Redesigning a minibinder for SsgB

The target is the sporulation-specific cell division protein SsgB from Streptomyces.

Target sequence: METEVKATVFMEIETGEKDAGRAPLSAEFGYAAADPFAVTMTFYCEGDEVTRWRLDRDLLAEGCGRPAGAGDVRVAPTSDPARGDGVRIELLGTPGPAGRAQAVLHAAASDLTAFLAATHGIVRPGEEQVSLDELDELLDGVDQDESTYGEHAA

Starting binder: SREEIERQLKDLVYLIRSEDASKEEKKKSKKEIKEIILKNPNMLVFLKQLIHASQHPESSSDSGDDNSRLGRILKILSRANSVYRHENQ

Folding the sequences together gives this model.
Amino acid sequence: METEVKATVFMEIETGEKDAGRAPLSAEFGYAAADPFAVTMTFYCEGDEVTRWRLDRDLLAEGCGRPAGAGDVRVAPTSDPARGDGVRIELLGTPGPAGRAQAVLHAAASDLTAFLAATHGIVRPGEEQVSLDELDELLDGVDQDESTYGEHAA
Amino acid sequence: SREEIERQLKDLVYLIRSEDASKEEKKKSKKEIKEIILKNPNMLVFLKQLIHASQHPESSSDSGDDNSRLGRILKILSRANSVYRHENQ
């Protein structure tokens, strides 16, 4: 039986502006055994879903304890007497002519570590498995979507 | 390296979507993707994001998978930041 975990995490995003440089941002963290390597973050602003981002679960877990990064994601613990223990998540865009886009997010460390612990109860670290049948379905979907009218007319 | 694997996956997904590629080439590319994922299971995260981006033509024509996702976040959050700043003033 497939198992899921969801948790609402109230985060802050750095704005780089005069008012201490951050704004509130709601995210829903999700995990499912069917997609065992990924944590999803679904961002909300003013109650509306903005977008969804997938993160490597192991990277996020490492980043809660010590600075970690791979490619365009950096995660590190933070500590602030006024705010307590937190986690800083930096999302980086590909470098280009206009520079490199960046979003920096903050969450309470207890929120992320509790969420990750729940996911580890569903699928233990190192026990994630890749389903070749699911991969086949995924890859068949890539092949068909631009020409789906002709193939889909059955 | 991770960057090399990402490039390989992008090239293979693009080939599978190409009308110029033969059925045999697409089949070989799918097999190669599976081999890469089995050797690098965490890259399934990237592959799924890449495939999702390729299935949204407006997004995939902009700059690429990671830039499209990040650009969407930043674009929408930039609008939210503007509304937030007006309300806080």

Every structure and outcome here is computed, and none comes from measurement.

Q: Round 1 puts leucine in place of the binder's Ile16, in helix 1, and arginine in place of Asn42, in helix 3. Ile16 touches target Val142 and Asp143, while Asn42 hydrogen-bonds to target Asp56. How does predicted binding change?

A: It improves, and this becomes the parent sequence. Leu16 contacts target Leu139 and Val142. Arg42 lies against target Phe37 and forms salt bridges with Asp56, Asp58 and Glu128. A positive charge plausibly suits this acidic patch, though either change could contribute.

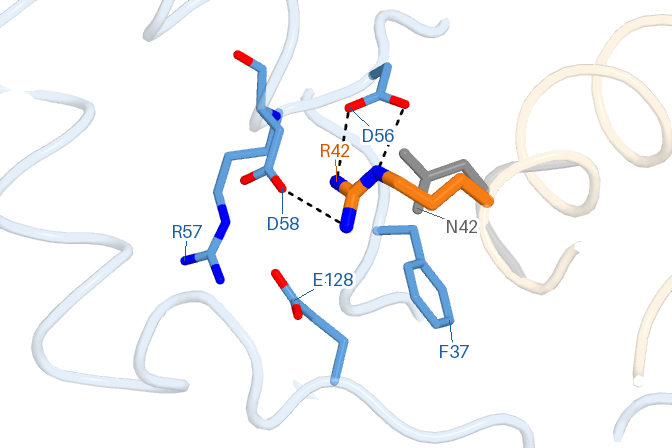
Arginine in place of Asn42 near target Asp56, Asp58 and Glu128, with the old side chain gray, the new orange and target residues blue. Throughout, dashed lines are the polar contacts of just the one model drawn; the discussion ignores those that don't recur across predictions.

Q: Round 2 tries arginine in place of Lys26 (helix 2), which pairs with target Asp143, and isoleucine in place of Ala80 (helix 4), which grazes target Trp53 and Leu91. Is binding predicted to strengthen?

A: No, it is about the same, so the parent stays. Arg26 preserves the salt bridge, and the binder repositions, with Ile80 against target Ala23.

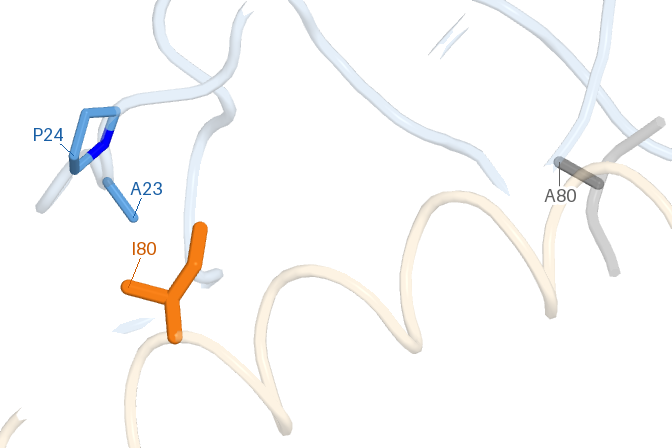
Isoleucine in place of Ala80 near target Ala23 and Pro24, with the old binder overlaid on the new pose.

Q: Round 3 puts phenylalanine in place of Arg2 (helix 1), which touches target Ala70, and glutamine in place of Tyr84 (helix 4), which has no lasting contact. Is this variant predicted to bind worse?

A: No, it is roughly equivalent. Phe2 touches target Ala70 and Gly71, suggesting that this spot needs no charge. Gln84 makes no lasting contact either.

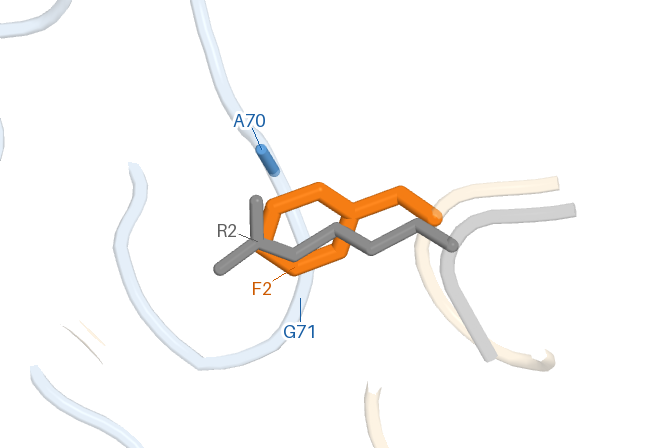
Phenylalanine in place of Arg2 beside target Ala70 and Gly71.

Q: Round 4 has arginine in place of Lys34 (helix 2), which contacts target Leu135 and Asp136, and glutamine in place of Arg42 at the acidic patch. Would the modelled grip loosen?

A: Yes, it would. Arg34 keeps the salt bridge to target Asp136, but neutral Gln42 only brushes target Phe37 and Asp56. Losing the charge pairing at position 42 is the likelier cause.

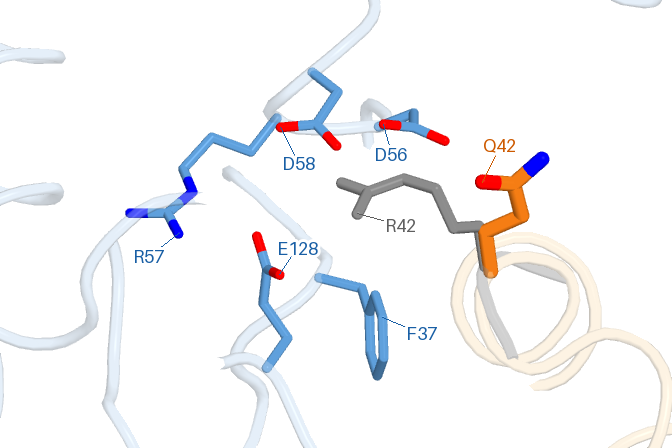
Glutamine in place of Arg42 near target Phe37, Asp56, Asp58 and Glu128.

Q: Round 5 puts proline in place of Arg17 (helix 1), which rests on target Val142, and lysine in place of Gln55 (helix 3), which grazes target Gly141 and Val142. What happens to predicted binding?

A: It falls sharply. Pro17 loses its contact and Lys55 hardly engages. The binder moves, separating Leu16 from target Val142 and Lys26 from target Asp143. Proline, lacking a backbone amide hydrogen, may distort the helix.

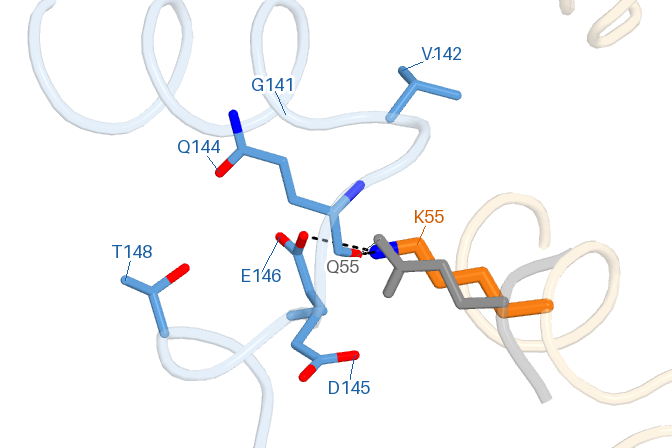
Lysine in place of Gln55 near target Gly141, Val142 and Asp145.

Q: Round 6 tries tyrosine in place of His52 (helix 3), which brushes target Arg54, with leucine in place of Gly64 and threonine in place of Ser68, both loop residues without lasting contacts. Does this enhance predicted binding?

A: No, it is essentially unaltered. Tyr52 hydrogen-bonds to target Glu49 and the backbone of target Arg52, Leu64 reaches target Cys45 and Val50, and Thr68 stays free. Added contacts do not guarantee a gain.

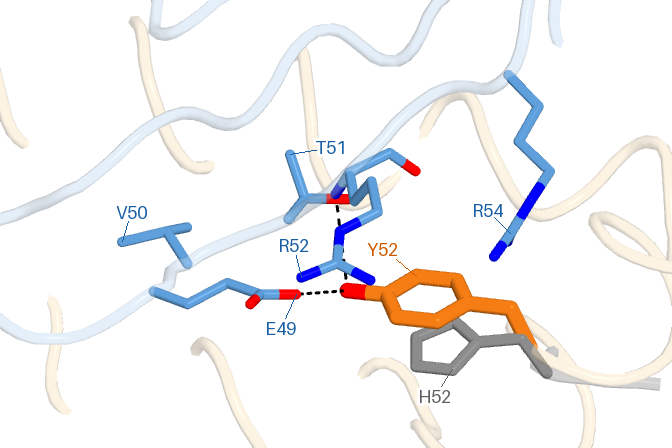
Tyrosine in place of His52 near target Glu49, Arg52 and Arg54.

Q: Round 7 returns to arginine in place of Lys26, the partner of target Asp143, and adds lysine in place of His86, an unengaged tail residue. Is predicted binding worse than the parent's?

A: No, it is comparable. Arg26 keeps the salt bridge and also touches target Gln144 and Asp145, while Lys86 stays unengaged. Either positive residue seems adequate at position 26.

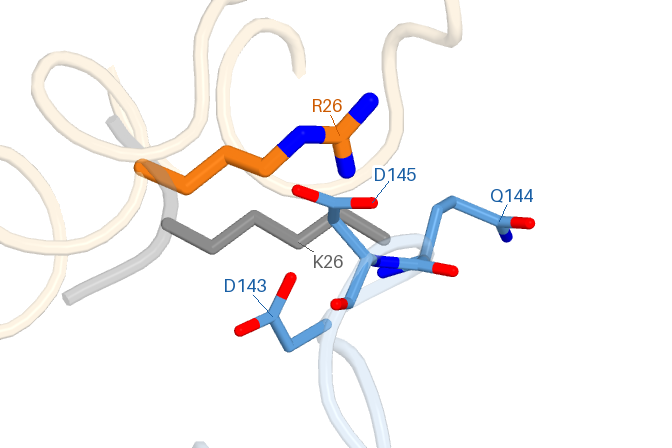
Arginine in place of Lys26 beside target Asp143, Gln144 and Asp145.

Q: Round 8 puts asparagine in place of Leu44 (helix 3), which leans on target Phe37, and leucine in place of Gln89, at the free tail. Would the binder lose grip in the model?

A: No, its grip stays much the same. Asn44 only skims target Asp35 and Leu135, and Leu89 finds no partner. The contact made by Leu44 appears dispensable.

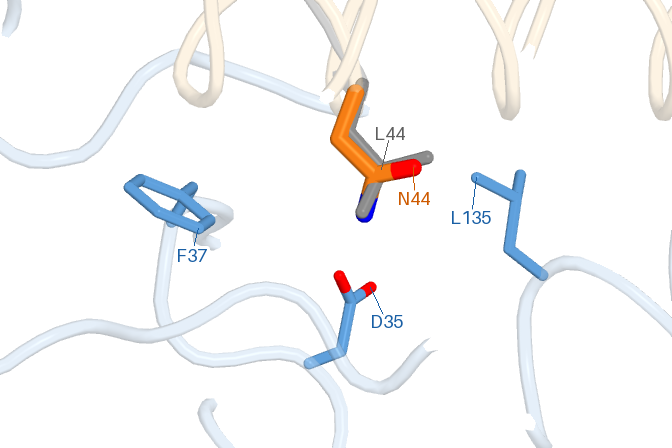
Asparagine in place of Leu44 near target Asp35, Phe37 and Leu135.

Q: Round 9 has arginine in place of Lys48 (helix 3), tyrosine in place of Leu74 (helix 4) and leucine in place of Arg85, in the tail. Lys48 pairs with target Asp35, Leu74 touches target Val50, and Arg85 is unengaged. How does predicted binding respond?

A: It holds about level. Arg48 and Tyr74 reproduce the old contacts and Leu85 adds none, which probably explains the tie.

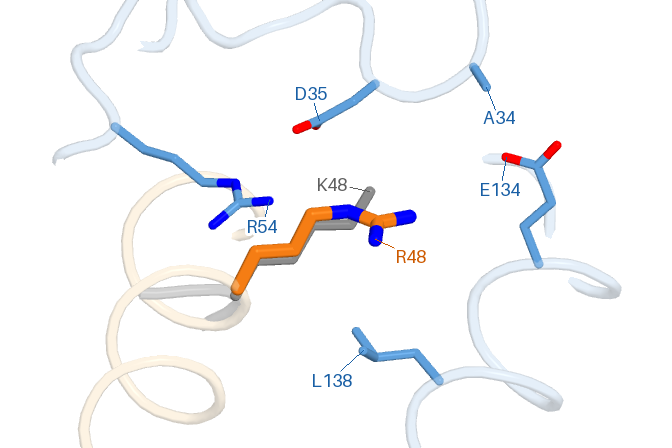
Arginine in place of Lys48 near target Asp35, Arg54 and Leu138.

Q: Round 10 puts isoleucine in place of Leu38 (helix 2), arginine in place of Leu44 and methionine in place of Gln49 (helix 3). The old residues contact target Leu132, Phe37 and the Arg54 backbone, respectively. Is binding predicted to improve?

A: No, it is far weaker, and the binder sits differently. Ile38 still touches target Leu132 and Arg44 pairs with target Asp35 and Glu134, but Met49 cannot make glutamine's hydrogen bond. The binder's Lys48 also ends up with its charge near target Arg54. The lost bond and this repulsion are plausible causes, though no change is isolated.

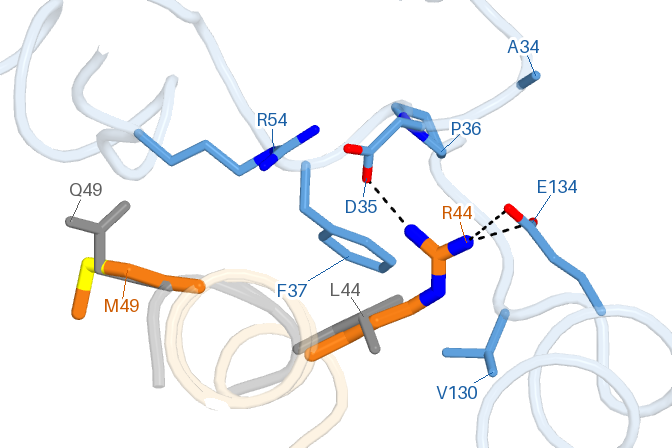
Arginine in place of Leu44 and methionine in place of Gln49 near target Asp35, Phe37, Arg54 and Glu134.

Q: Round 11 combines tyrosine in place of His52, glutamate in place of Leu70 (helix 4) and isoleucine in place of Ala80. The old residues only graze the target, near Arg54, Cys45 and Trp53 respectively. Is this variant predicted to bind worse?

A: No, better, and all three changes enter the parent sequence. The binder resettles, with Tyr52 hydrogen-bonded to the backbone of target Arg52 and Ile80 against hydrophobic target Trp53 and Leu91. Glu70 touches target Cys45 and Glu46, despite sharing the latter's charge. Tyr52 and Ile80 each appeared in earlier ties, so the gain may depend on the combination or on Glu70.

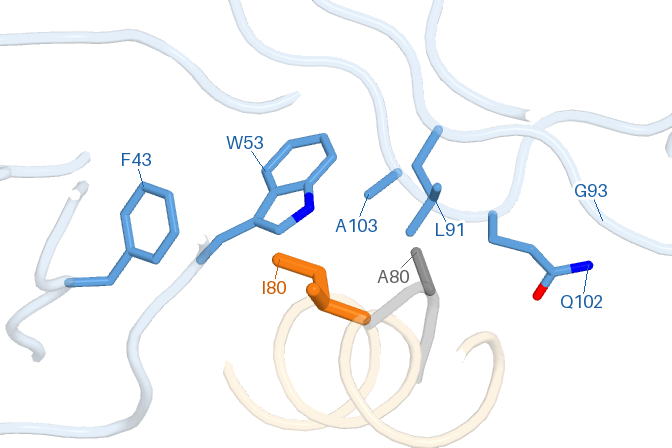
Isoleucine in place of Ala80 near target Phe43, Trp53 and Leu91.

Q: Round 12 tries lysine in place of Leu38, which touches target Leu132, and glutamate in place of Arg69 (helix 4), which pairs with target Glu17 and hydrogen-bonds to the backbone of target Arg22. Would the predicted grip slacken?

A: Yes, it would. Lys38 still reaches target Leu132, but Glu69 loses both polar interactions and keeps only a contact with target Ala23. The reversed charge probably fits poorly near target Glu17.

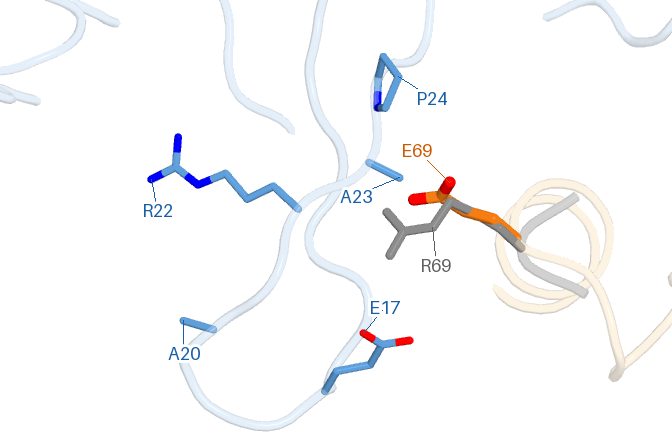
Glutamate in place of Arg69 near target Glu17, Arg22 and Ala23.

Q: Round 13 puts alanine in place of Arg17, proline in place of the unengaged loop residue Glu19, and glutamate in place of Arg69. The arginines contact target Val142 and Glu17, respectively. What is the predicted effect?

A: Binding erodes. Ala17 hardly reaches target Val142, and Pro19 just brushes target Glu146. Both Glu69 and the binder's Arg72 lack the parent's salt bridges to target Glu17. Either arginine replacement could be responsible.

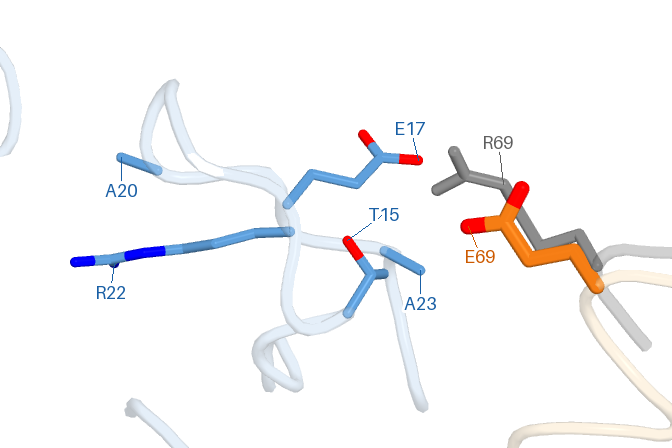
Glutamate in place of Arg69 near target Thr15, Glu17 and Arg22.

Q: Round 14 again has alanine in place of Arg17 and glutamate in place of Arg69, now with asparagine in place of Ser18, a loop residue without lasting contacts. Does predicted binding rise above the parent's?

A: No, it drops. Asn18 finds no partner, and the holds on target Val142 and Glu17 weaken again. This points to the changes shared with round 13, without separating them.

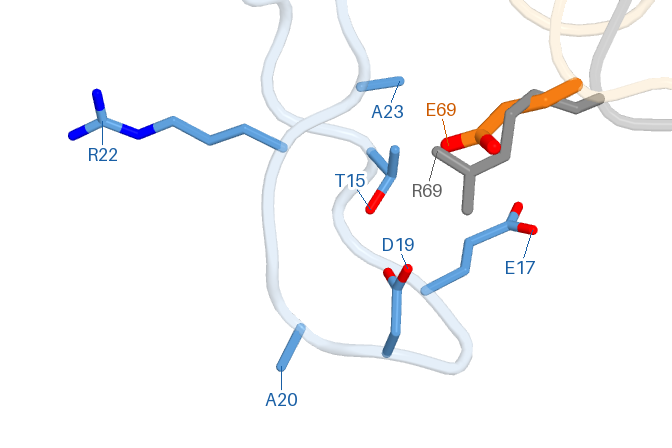
Glutamate in place of Arg69 near target Glu17, Asp19 and Arg22.

Q: Round 15 puts leucine in place of Arg2, arginine in place of Lys26 and aspartate in place of Tyr52. The old residues contact target Ala70, Asp143 and Arg52, respectively. Is predicted binding poorer?

A: Yes, it is. Leu2 and Arg26 keep their partners, while Asp52 trades tyrosine's backbone hydrogen bond for a salt bridge to target Arg54. The binder shifts, and Arg42 parts from target Asp58 and Glu128. Since positions 2 and 26 tolerated changes earlier, Asp52 is the main suspect.

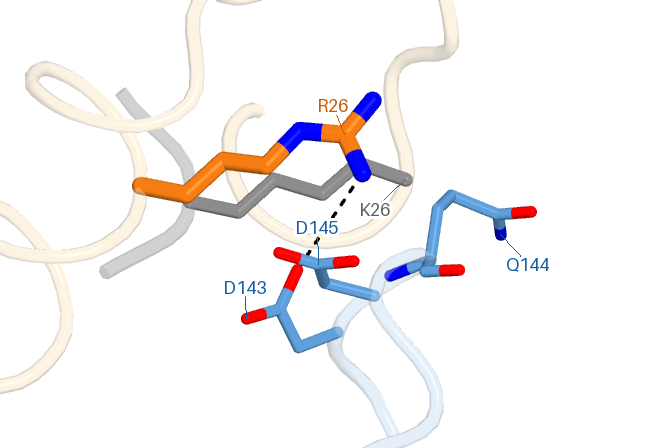
Arginine in place of Lys26 near target Asp143, Gln144 and Asp145.

Q: Round 16 has alanine in place of Arg17, beside target Val142, and phenylalanine in place of Ile76 (helix 4), which nestles against target Ile13, Thr15 and Ala103. Would the modelled grip weaken?

A: Yes, it would. Ala17 again barely reaches its partner. Phe76 contacts target Gln102 and Ala103 but leaves Ile13 and Thr15, and the binder's Arg72 loses target Glu17. The ring may be too bulky here, though Ala17 could also explain the loss.

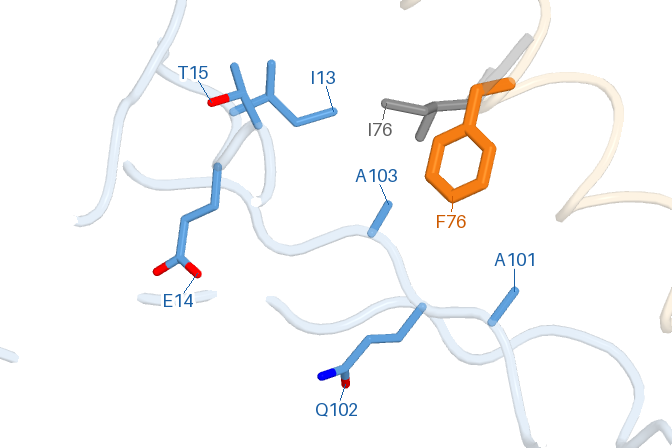
Phenylalanine in place of Ile76 near target Ile13, Thr15, Gln102 and Ala103.

The best design is the parent from round 11, carrying Leu16, Arg42, Tyr52, Glu70 and Ile80. It is predicted to bind far better than the starting binder, with a confidently modelled interface.

Final sequence: SREEIERQLKDLVYLLRSEDASKEEKKKSKKEIKEIILKNPRMLVFLKQLIYASQHPESSSDSGDDNSREGRILKILSRINSVYRHENQ

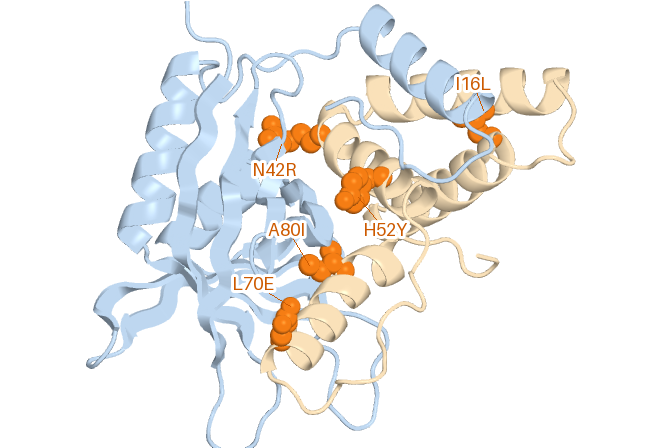
The final complex, with the target pale blue, the binder pale orange and side chains that differ from the start as orange spheres.

The predictions favor positive binder residues facing the target's acids: Arg42 at Asp56 and Asp58, Arg69 and Arg72 at Glu17, and lysine or arginine at positions 26, facing Asp143, and 48, facing Asp35. Binder Lys30 and Lys34 add salt bridges along the target helix bearing Asp136 and Asp140.

The favored design also covers hydrophobic surfaces. Binder Leu16 and the long side chain of Arg17 rest on target Val142, Val45 sits by target Phe37, and Ile76, Leu77 and Ile80 cover the target strands bearing Ile13, Phe43, Trp53 and Leu91. Binder Gln49 and Tyr52 supply hydrogen bonds to the target backbone at Arg52 and Arg54.

Although no change was tested alone, the predictions argue against proline or alanine at binder position 17, losing the positive charge at 42 or 69, and giving up the hydrogen bonds at 49 or 52. Arginine at 44 and phenylalanine at 76 also deserve caution, while changes in the binder's tail bring no predicted gain.